# Side-chain changes in a nanobody designed against CutA

The target was the bacterial divalent-cation tolerance protein CutA.

Target sequence: MKTAHSDIVIALTTTDSRESAQKIAAFLVQEHVVACVNIIPGISSVYYWQGKVVSEDEHLLVIKTTRARAETIKSRLSEIHHYQVPELVILPVIDGLPDYLNWVEETVAIHKPETATD

Starting nanobody, numbered sequentially along the chain like the target: QVQLQESGGGLVQAGDSLRLSCAASGRTSSVKNMGWFRQAPGKEREFVAGINLIIGDTHYADFVKGRFTISRDNVKNTVYLQMNSLKPEDTAVYYCAASRLGFKRGSVDNYDYWGQGTQVTVSS

A model of the two together, with the target as the first chain:
Amino acid sequence: MKTAHSDIVIALTTTDSRESAQKIAAFLVQEHVVACVNIIPGISSVYYWQGKVVSEDEHLLVIKTTRARAETIKSRLSEIHHYQVPELVILPVIDGLPDYLNWVEETVAIHKPETATD
Amino acid sequence: QVQLQESGGGLVQAGDSLRLSCAASGRTSSVKNMGWFRQAPGKEREFVAGINLIIGDTHYADFVKGRFTISRDNVKNTVYLQMNSLKPEDTAVYYCAASRLGFKRGSVDNYDYWGQGTQVTVSS
Repeated sequence: MKTAHSDIVIALTTTDSRESAQKIAAFLVQEHVVACVNIIPGISSVYYWQGKVVSEDEHLLVIKTTRARAETIKSRLSEIHHYQVPELVILPVIDGLPDYLNWVEETVAIHKPETATD
Repeated sequence: QVQLQESGGGLVQAGDSLRLSCAASGRTSSVKNMGWFRQAPGKEREFVAGINLIIGDTHYADFVKGRFTISRDNVKNTVYLQMNSLKPEDTAVYYCAASRLGFKRGSVDNYDYWGQGTQVTVSS
């Protein structure tokens, strides 16, 4: 039970358009690297960049996956994200509804093909 | 070692359309992003359009949005720039560029490989 909780993570990243957010999310889900991506429009990001404090409207992607997939997410985002320094931070999930956490784990797990269905 | 070869430039009249092509050869599997830059006489090279070759995400400079469209053919390792409603201000040498990383804000420094350029001249 304790190890199942430590295996689930939330990854957070941002992008500057709905189109980019949807393409990034779809790609990660289609590759079975992540179970789910929530796309939150209308965030305001305030940060220091090239000698100035800047404020930008962005989209937040809330990604649900496992710790085992963390390196894959980092690698894939470096290939598909268009920011010079894209945000990617990973937070452990300490607890949740068991059926949901199990679904996340199974969705991104590497599975052998089922012989009965193929 | 990736080589980029542009084609499709030429002389056209204002309002005309032109389609540029860029064929990539060599170690193309390392290329993740391709784009177009342009350089008018006496000016710095500036970003025009870019496309991520993995997910097809596209980005455009503000001055060309709505008139130009970037697209790709991954089987041929080729990207295209469809330029519509051309203006004399679009006169420049157009360069194809490629990056081993994803598109990064359209800076020249973010691209690893460059073509020789193709001239586009738009007469009034």

All structures and all shifts in binding described here came from computation, not from measurement.

## CDR2 and CDR3 around the target's helices

The first variant made the change N52->M in CDR2, where the asparagine had hydrogen-bonded to the backbone of target E79. The modelled interaction became much weaker than that of the starting design, which remained the reference. No reliable binding pose emerged, plausibly because methionine is longer and lacks the amide that made the bond.

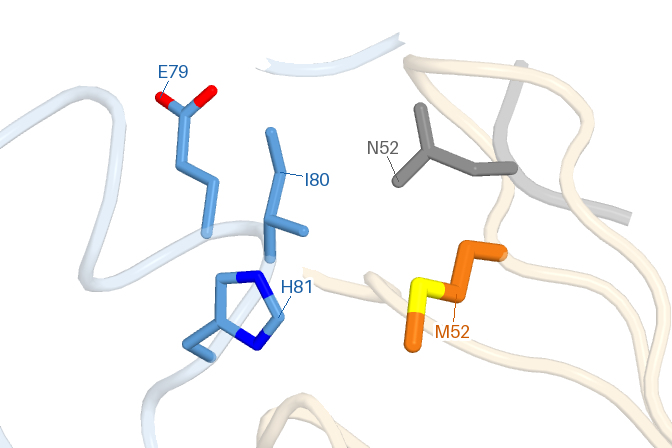
N52->M beside target E79, I80 and H81, with the old side chain in gray, the new one in orange and target residues in blue. Only one of the repeated predictions is pictured each time, with dashes for its possible hydrogen bonds; the text follows the consensus of the predictions, so the two can differ.

In T58->F/K104->T, the CDR2 threonine had only grazed target K23, while the CDR3 lysine had rested against target Q84. This variant was expected to be a far weaker binder and could not be placed with confidence. The added aromatic bulk, the shortened lysine or both may have been responsible.

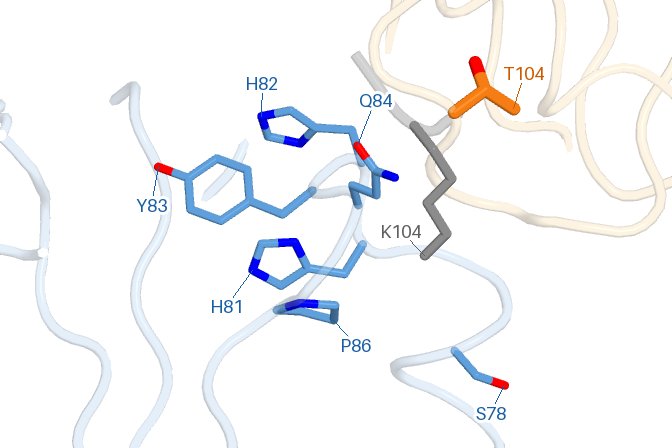
K104->T, overlaid on the earlier pose, near target H82, Y83 and Q84.

H59->K replaced a CDR2 histidine that lay against target H82. The modelled interface deteriorated sharply, leaving the pose uncertain. A flexible, charged chain was probably a poor substitute for a flat ring against the target's histidine.

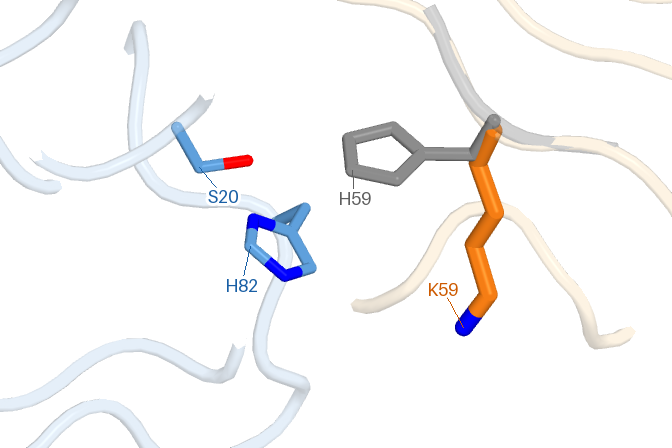
H59->K, overlaid on the earlier pose, with target S20 and H82.

I55->F/G56->Y altered adjacent CDR2 positions. The isoleucine had nestled against target K23, F27 and I80, and the glycine backbone had hydrogen-bonded to target K23. Predicted binding fell steeply, with no dependable pose. Two aromatic rings may have crowded the loop against the helices, although neither change was tested alone.

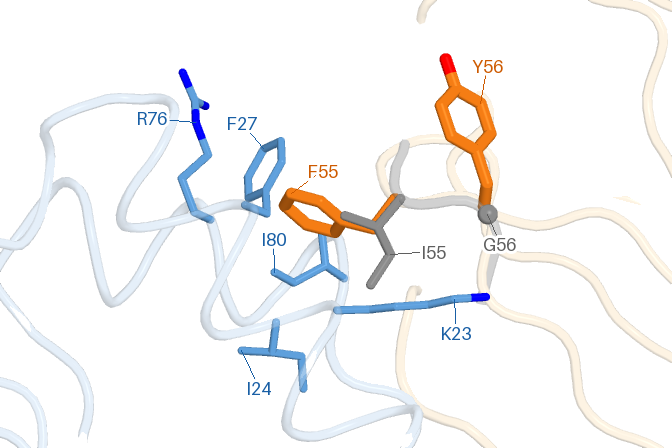
I55->F/G56->Y, overlaid on the earlier pose, facing target K23, I24, F27 and I80.

K104->L changed only the CDR3 lysine that leaned on target Q84. The modelled interaction was much weaker, and the nanobody found no well-defined position. Since leucine could also offer packing, the result suggested that the lysine's reach or charge mattered.

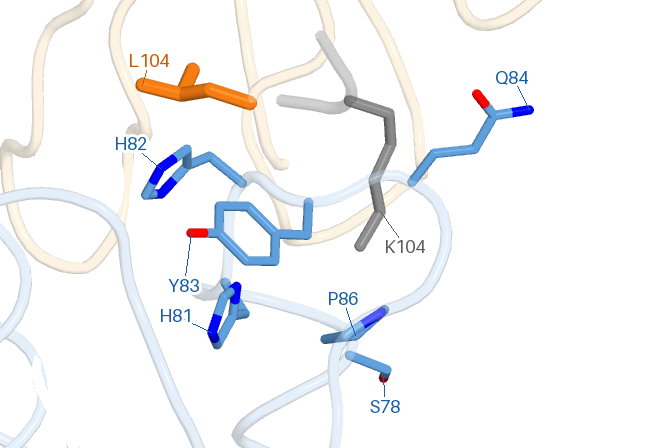
K104->L, overlaid on the earlier pose, near target H82, Y83 and Q84.

G56->D added an acidic side chain to the CDR2 position whose backbone bonded to target K23. The modelled interface improved, and this variant became the reference. The backbone bond persisted, while binder F103 moved its packing from target H82 to Q84. A negative charge in the vicinity of the target lysine may have helped, but no salt bridge appeared, and the contacts did not clearly explain the gain.

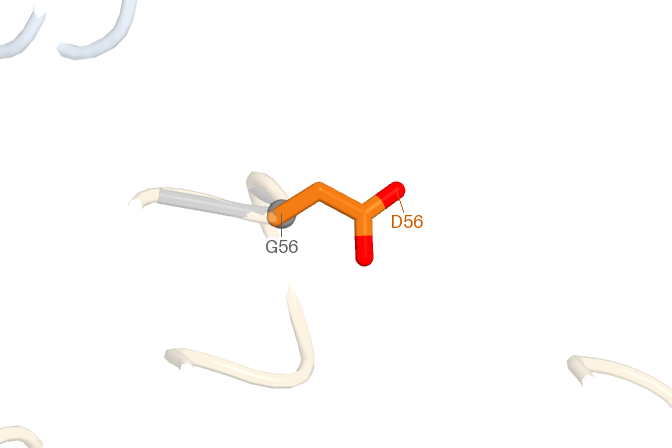
G56->D, with no target residue near enough to be drawn.

I55->L/D57->R involved two contacting CDR2 residues. The isoleucine now touched target K23, I24, F27 and I80, and the aspartate hydrogen-bonded to target S20 while lying against S20 and K23. The variant was expected to be a much weaker binder than the reference and had no reliable pose. Arginine may have been repelled by target K23, or leucine's different branching may have spoiled the hydrophobic fit.

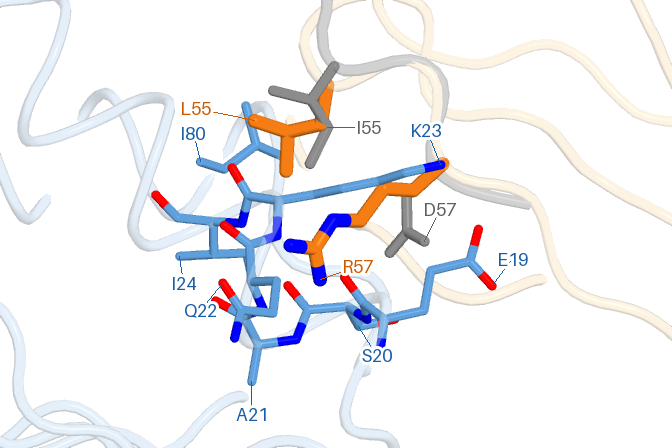
I55->L/D57->R, overlaid on the earlier pose, near target S20, K23, I24 and I80.

## CDR1 and CDR3 along target residues 79 to 84

V31->T/S107->P changed one residue in CDR1 and one in CDR3, neither of which had made steady contact with the target. The modelled interaction became much stronger, and both changes were carried into the new reference.

The pose shifted, and the backbone of binder P107 now hydrogen-bonded to target Q84, while binder T31 still made no steady contact. Binder L101 packed against target Q84 in place of binder F103, which gained a backbone-to-backbone bond with target H82. Binder K104 formed a salt bridge with target D16. Proline restricts backbone motion and may have held CDR3 in a suitable shape, but its effect could not be separated from the threonine's.

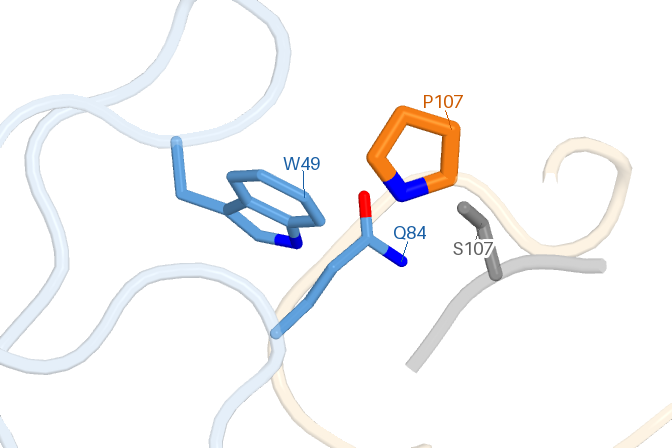
S107->P near target W49 and Q84, with the old binder overlaid on the new pose.

K32->Y replaced a CDR1 lysine that had formed a salt bridge with target E79 in the starting design but only brushed it in the reference. The modelled interface deteriorated greatly, and no trustworthy pose remained. So light a contact did not readily explain the loss, though a positive charge may still have suited the glutamate better than a bulky ring.

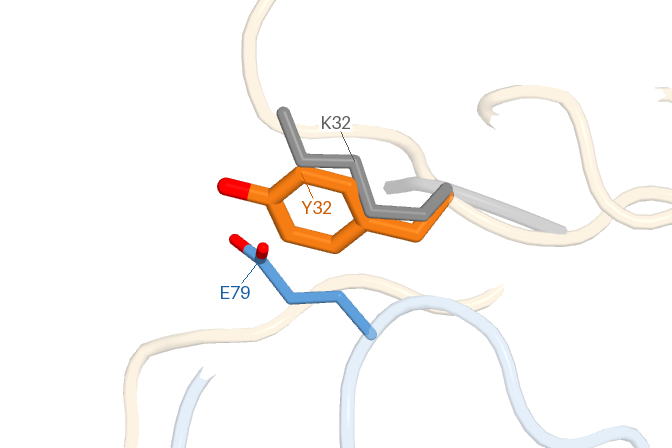
K32->Y, overlaid on the earlier pose, beside target E79.

G102->F/Y111->T lay within CDR3. The glycine had skimmed target residues H81 to Q84, and the tyrosine had both packed against and hydrogen-bonded to target Q84. The modelled interaction weakened, so the reference was kept. Binder F102 packed against target H82 and binder K104 against target Q84, but binder T111 made no steady contact. The L101–Q84 packing, F103–H82 backbone bond and K104–D16 salt bridge (binder residue first) all disappeared. The new ring may have displaced the loop, although the threonine could also have contributed.

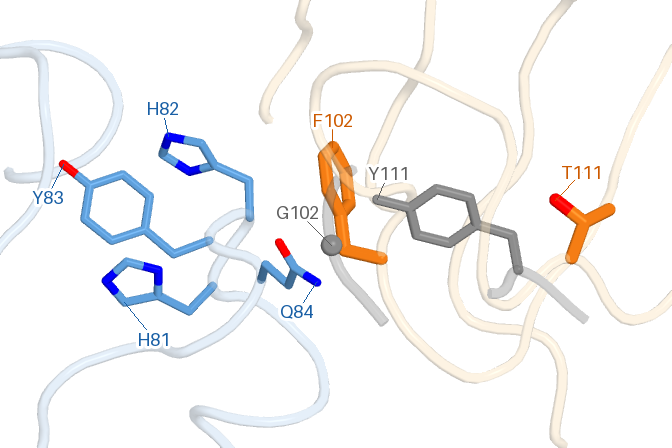
G102->F/Y111->T with target H81, H82, Y83 and Q84.

G102->K/P107->I changed the same lightly touching glycine together with the proline whose backbone bonded to target Q84. A far weaker binder was predicted. Binder K102 reached the backbone of target Y83 with a hydrogen bond, but binder I107 only grazed target Q84. Binder L101 lost its packing on target Q84, binder K104 its backbone bond to target H82, and binder R105 its hydrogen bond to target Y83. Both glycine and proline have unusual backbone preferences, so replacing either could have reshaped the loop.

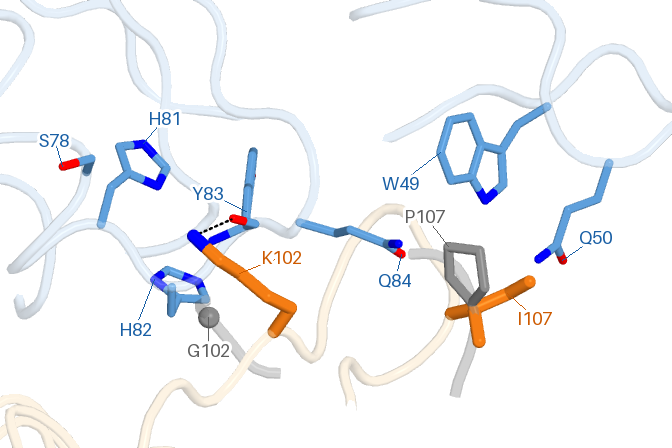
G102->K/P107->I near target W49, H82, Y83 and Q84.

## The hydrophobic patch and its polar surroundings

I55->M/G106->N exchanged the CDR2 isoleucine seated on target K23, I24, F27 and I80, and a CDR3 glycine in slight contact with target W49 and Q84. The modelled interaction grew much weaker, without a confident placement. Methionine may have filled the patch less snugly, or asparagine may have strained CDR3.

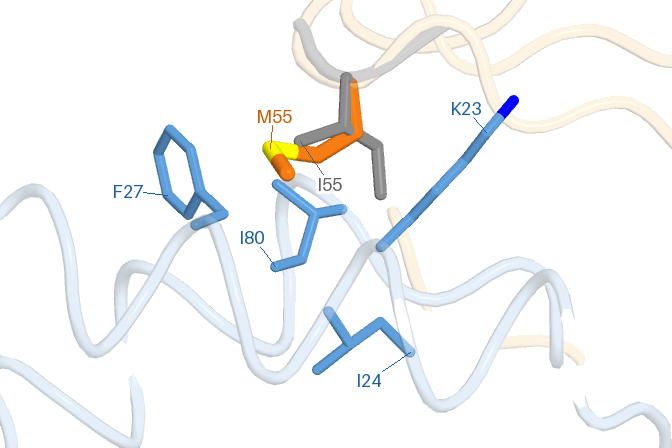
I55->M, overlaid on the earlier pose, facing target K23, I24, F27 and I80.

N52->D returned to the CDR2 asparagine, which bonded to the backbone of target E79 and now also packed against target I80. The modelled interface deteriorated severely, and the pose became unreliable. Aspartate is almost the same size, which pointed to chemistry as the cause: it cannot donate a hydrogen bond to a backbone carbonyl, and it brings negative charge near the target's glutamate.

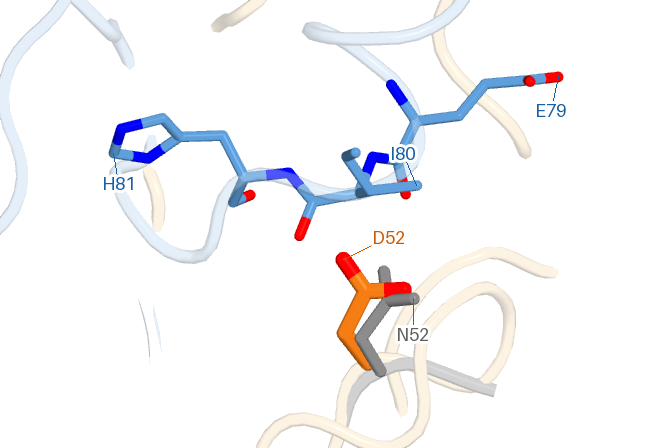
N52->D, overlaid on the earlier pose, beside target E79, I80 and H81.

I55->V/R105->D shortened the isoleucine on the hydrophobic patch and reversed a charge in CDR3. The arginine had formed a salt bridge with target E58, hydrogen-bonded to target Y47 and Y83, and lain against Y83. This variant was expected to bind far more weakly and yielded no credible pose. Aspartate would probably repel target E58 and fall short of the tyrosines, while valine would cover less of the patch. Their separate effects remained unknown.

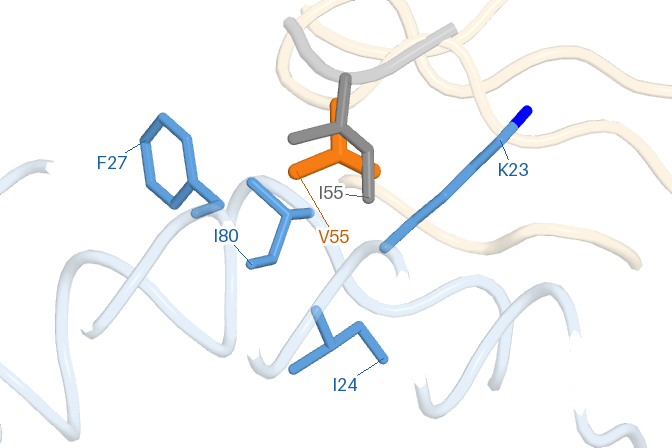
I55->V, overlaid on the earlier pose, facing target K23, I24, F27 and I80.

Y111->I replaced the CDR3 tyrosine that lay against target Q84 and hydrogen-bonded to it. The modelled interaction became stronger, making this variant the reference. Binder I111 had no steady target contact, so the contacts did not account for the gain. The tyrosine's bond was evidently dispensable, which suggested that the earlier G102->F/Y111->T variant had not suffered simply from losing it.

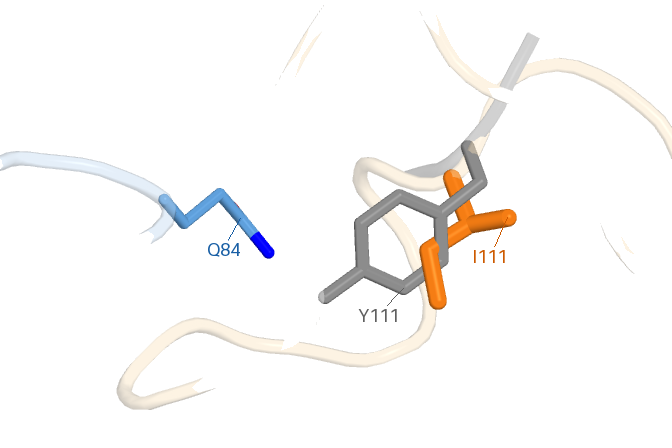
Y111->I near target Q84.

N52->K put a long, basic side chain in place of the CDR2 asparagine that contacted the backbone of target E79 and packed on target I80. The prediction was for a much weaker binder. The lysine nevertheless hydrogen-bonded to the backbones of target S78, E79 and H81 and packed against target I80, H81 and H82, while binder I55 lost contact with target I24. Burying a long, charged residue may have cost more than these contacts returned.

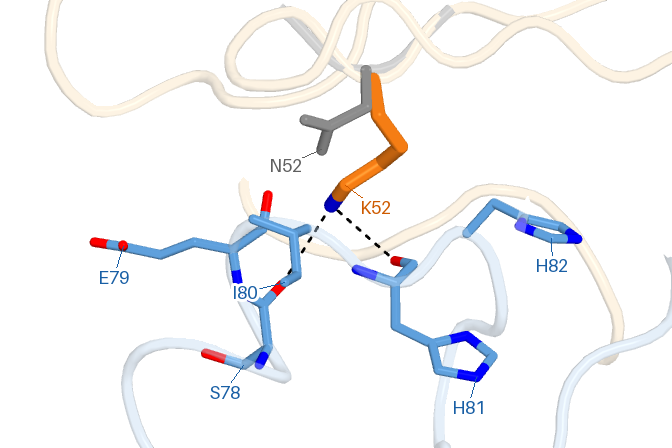
N52->K among target S78, E79, I80, H81 and H82.

D57->E lengthened the CDR2 aspartate that hydrogen-bonded to target S20 and H82 and rested against target S20 and K23. The modelled interface deteriorated, and the change was not kept. Glutamate preserved the contacts with S20 and K23 but lost the bond to H82, and binder I55 again lost target I24. With the charge unchanged, the extra methylene probably upset the local geometry.

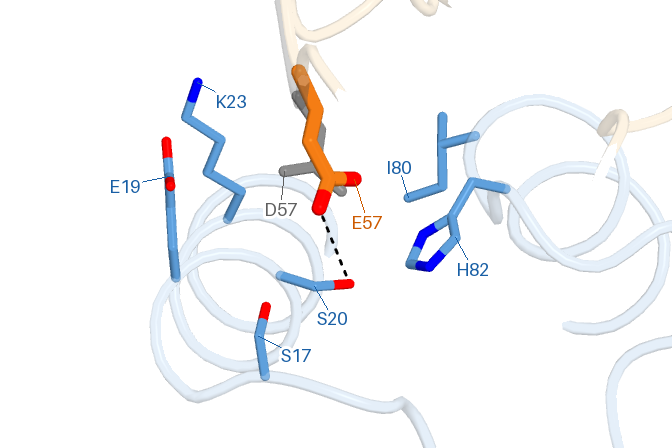
D57->E near target S20, K23 and H82.

## What the predictions favored against CutA

The best design combined V31->T/G56->D/S107->P/Y111->I. It had a confidently modelled interface and was expected to be a much stronger binder than the starting nanobody.

Its sequence was: QVQLQESGGGLVQAGDSLRLSCAASGRTSSTKNMGWFRQAPGKEREFVAGINLIIDDTHYADFVKGRFTISRDNVKNTVYLQMNSLKPEDTAVYYCAASRLGFKRGPVDNIDYWGQGTQVTVSS

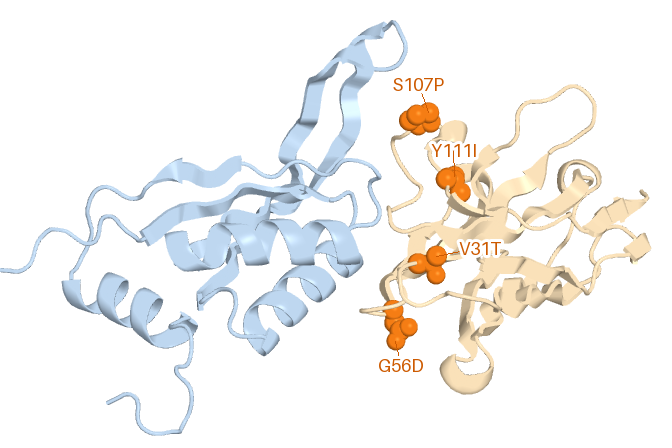
The final complex, with the target in pale blue, the binder in pale orange and side chains that differ from the start as orange spheres.

On the target's helices, the predictions favored branched hydrophobic residues at binder positions 54 and 55, which together covered target I24, F27 and I80. Every variant that replaced binder I55 fared much worse, although each carried a second change. Around this patch, the preferred binder residues were a small neutral amide at 52 for the target E79 backbone, aspartate at 56, a short acid at 57 for target S20 and H82, histidine at 59 against target H82, and lysine at 32 near target E79.

Along target H82 to Q84, the models favored a CDR3 able to make backbone hydrogen bonds, with binder L101 and N110 also contacting target Q84. Long, basic side chains at binder 104 and 105 paired with target D16 and E58, respectively. Glycine at binder 102 and proline at 107 appeared to suit this loop, on the evidence of paired changes, and isoleucine was preferred to tyrosine at 111.

The predictions argued against charge or extra length at binder 52, a longer acid at 57, lysine at 59, tyrosine at 32 and leucine at 104, and less directly against bulk at 102 or an acid at 105. New contacts from a substituted side chain did not compensate when neighboring residues lost theirs.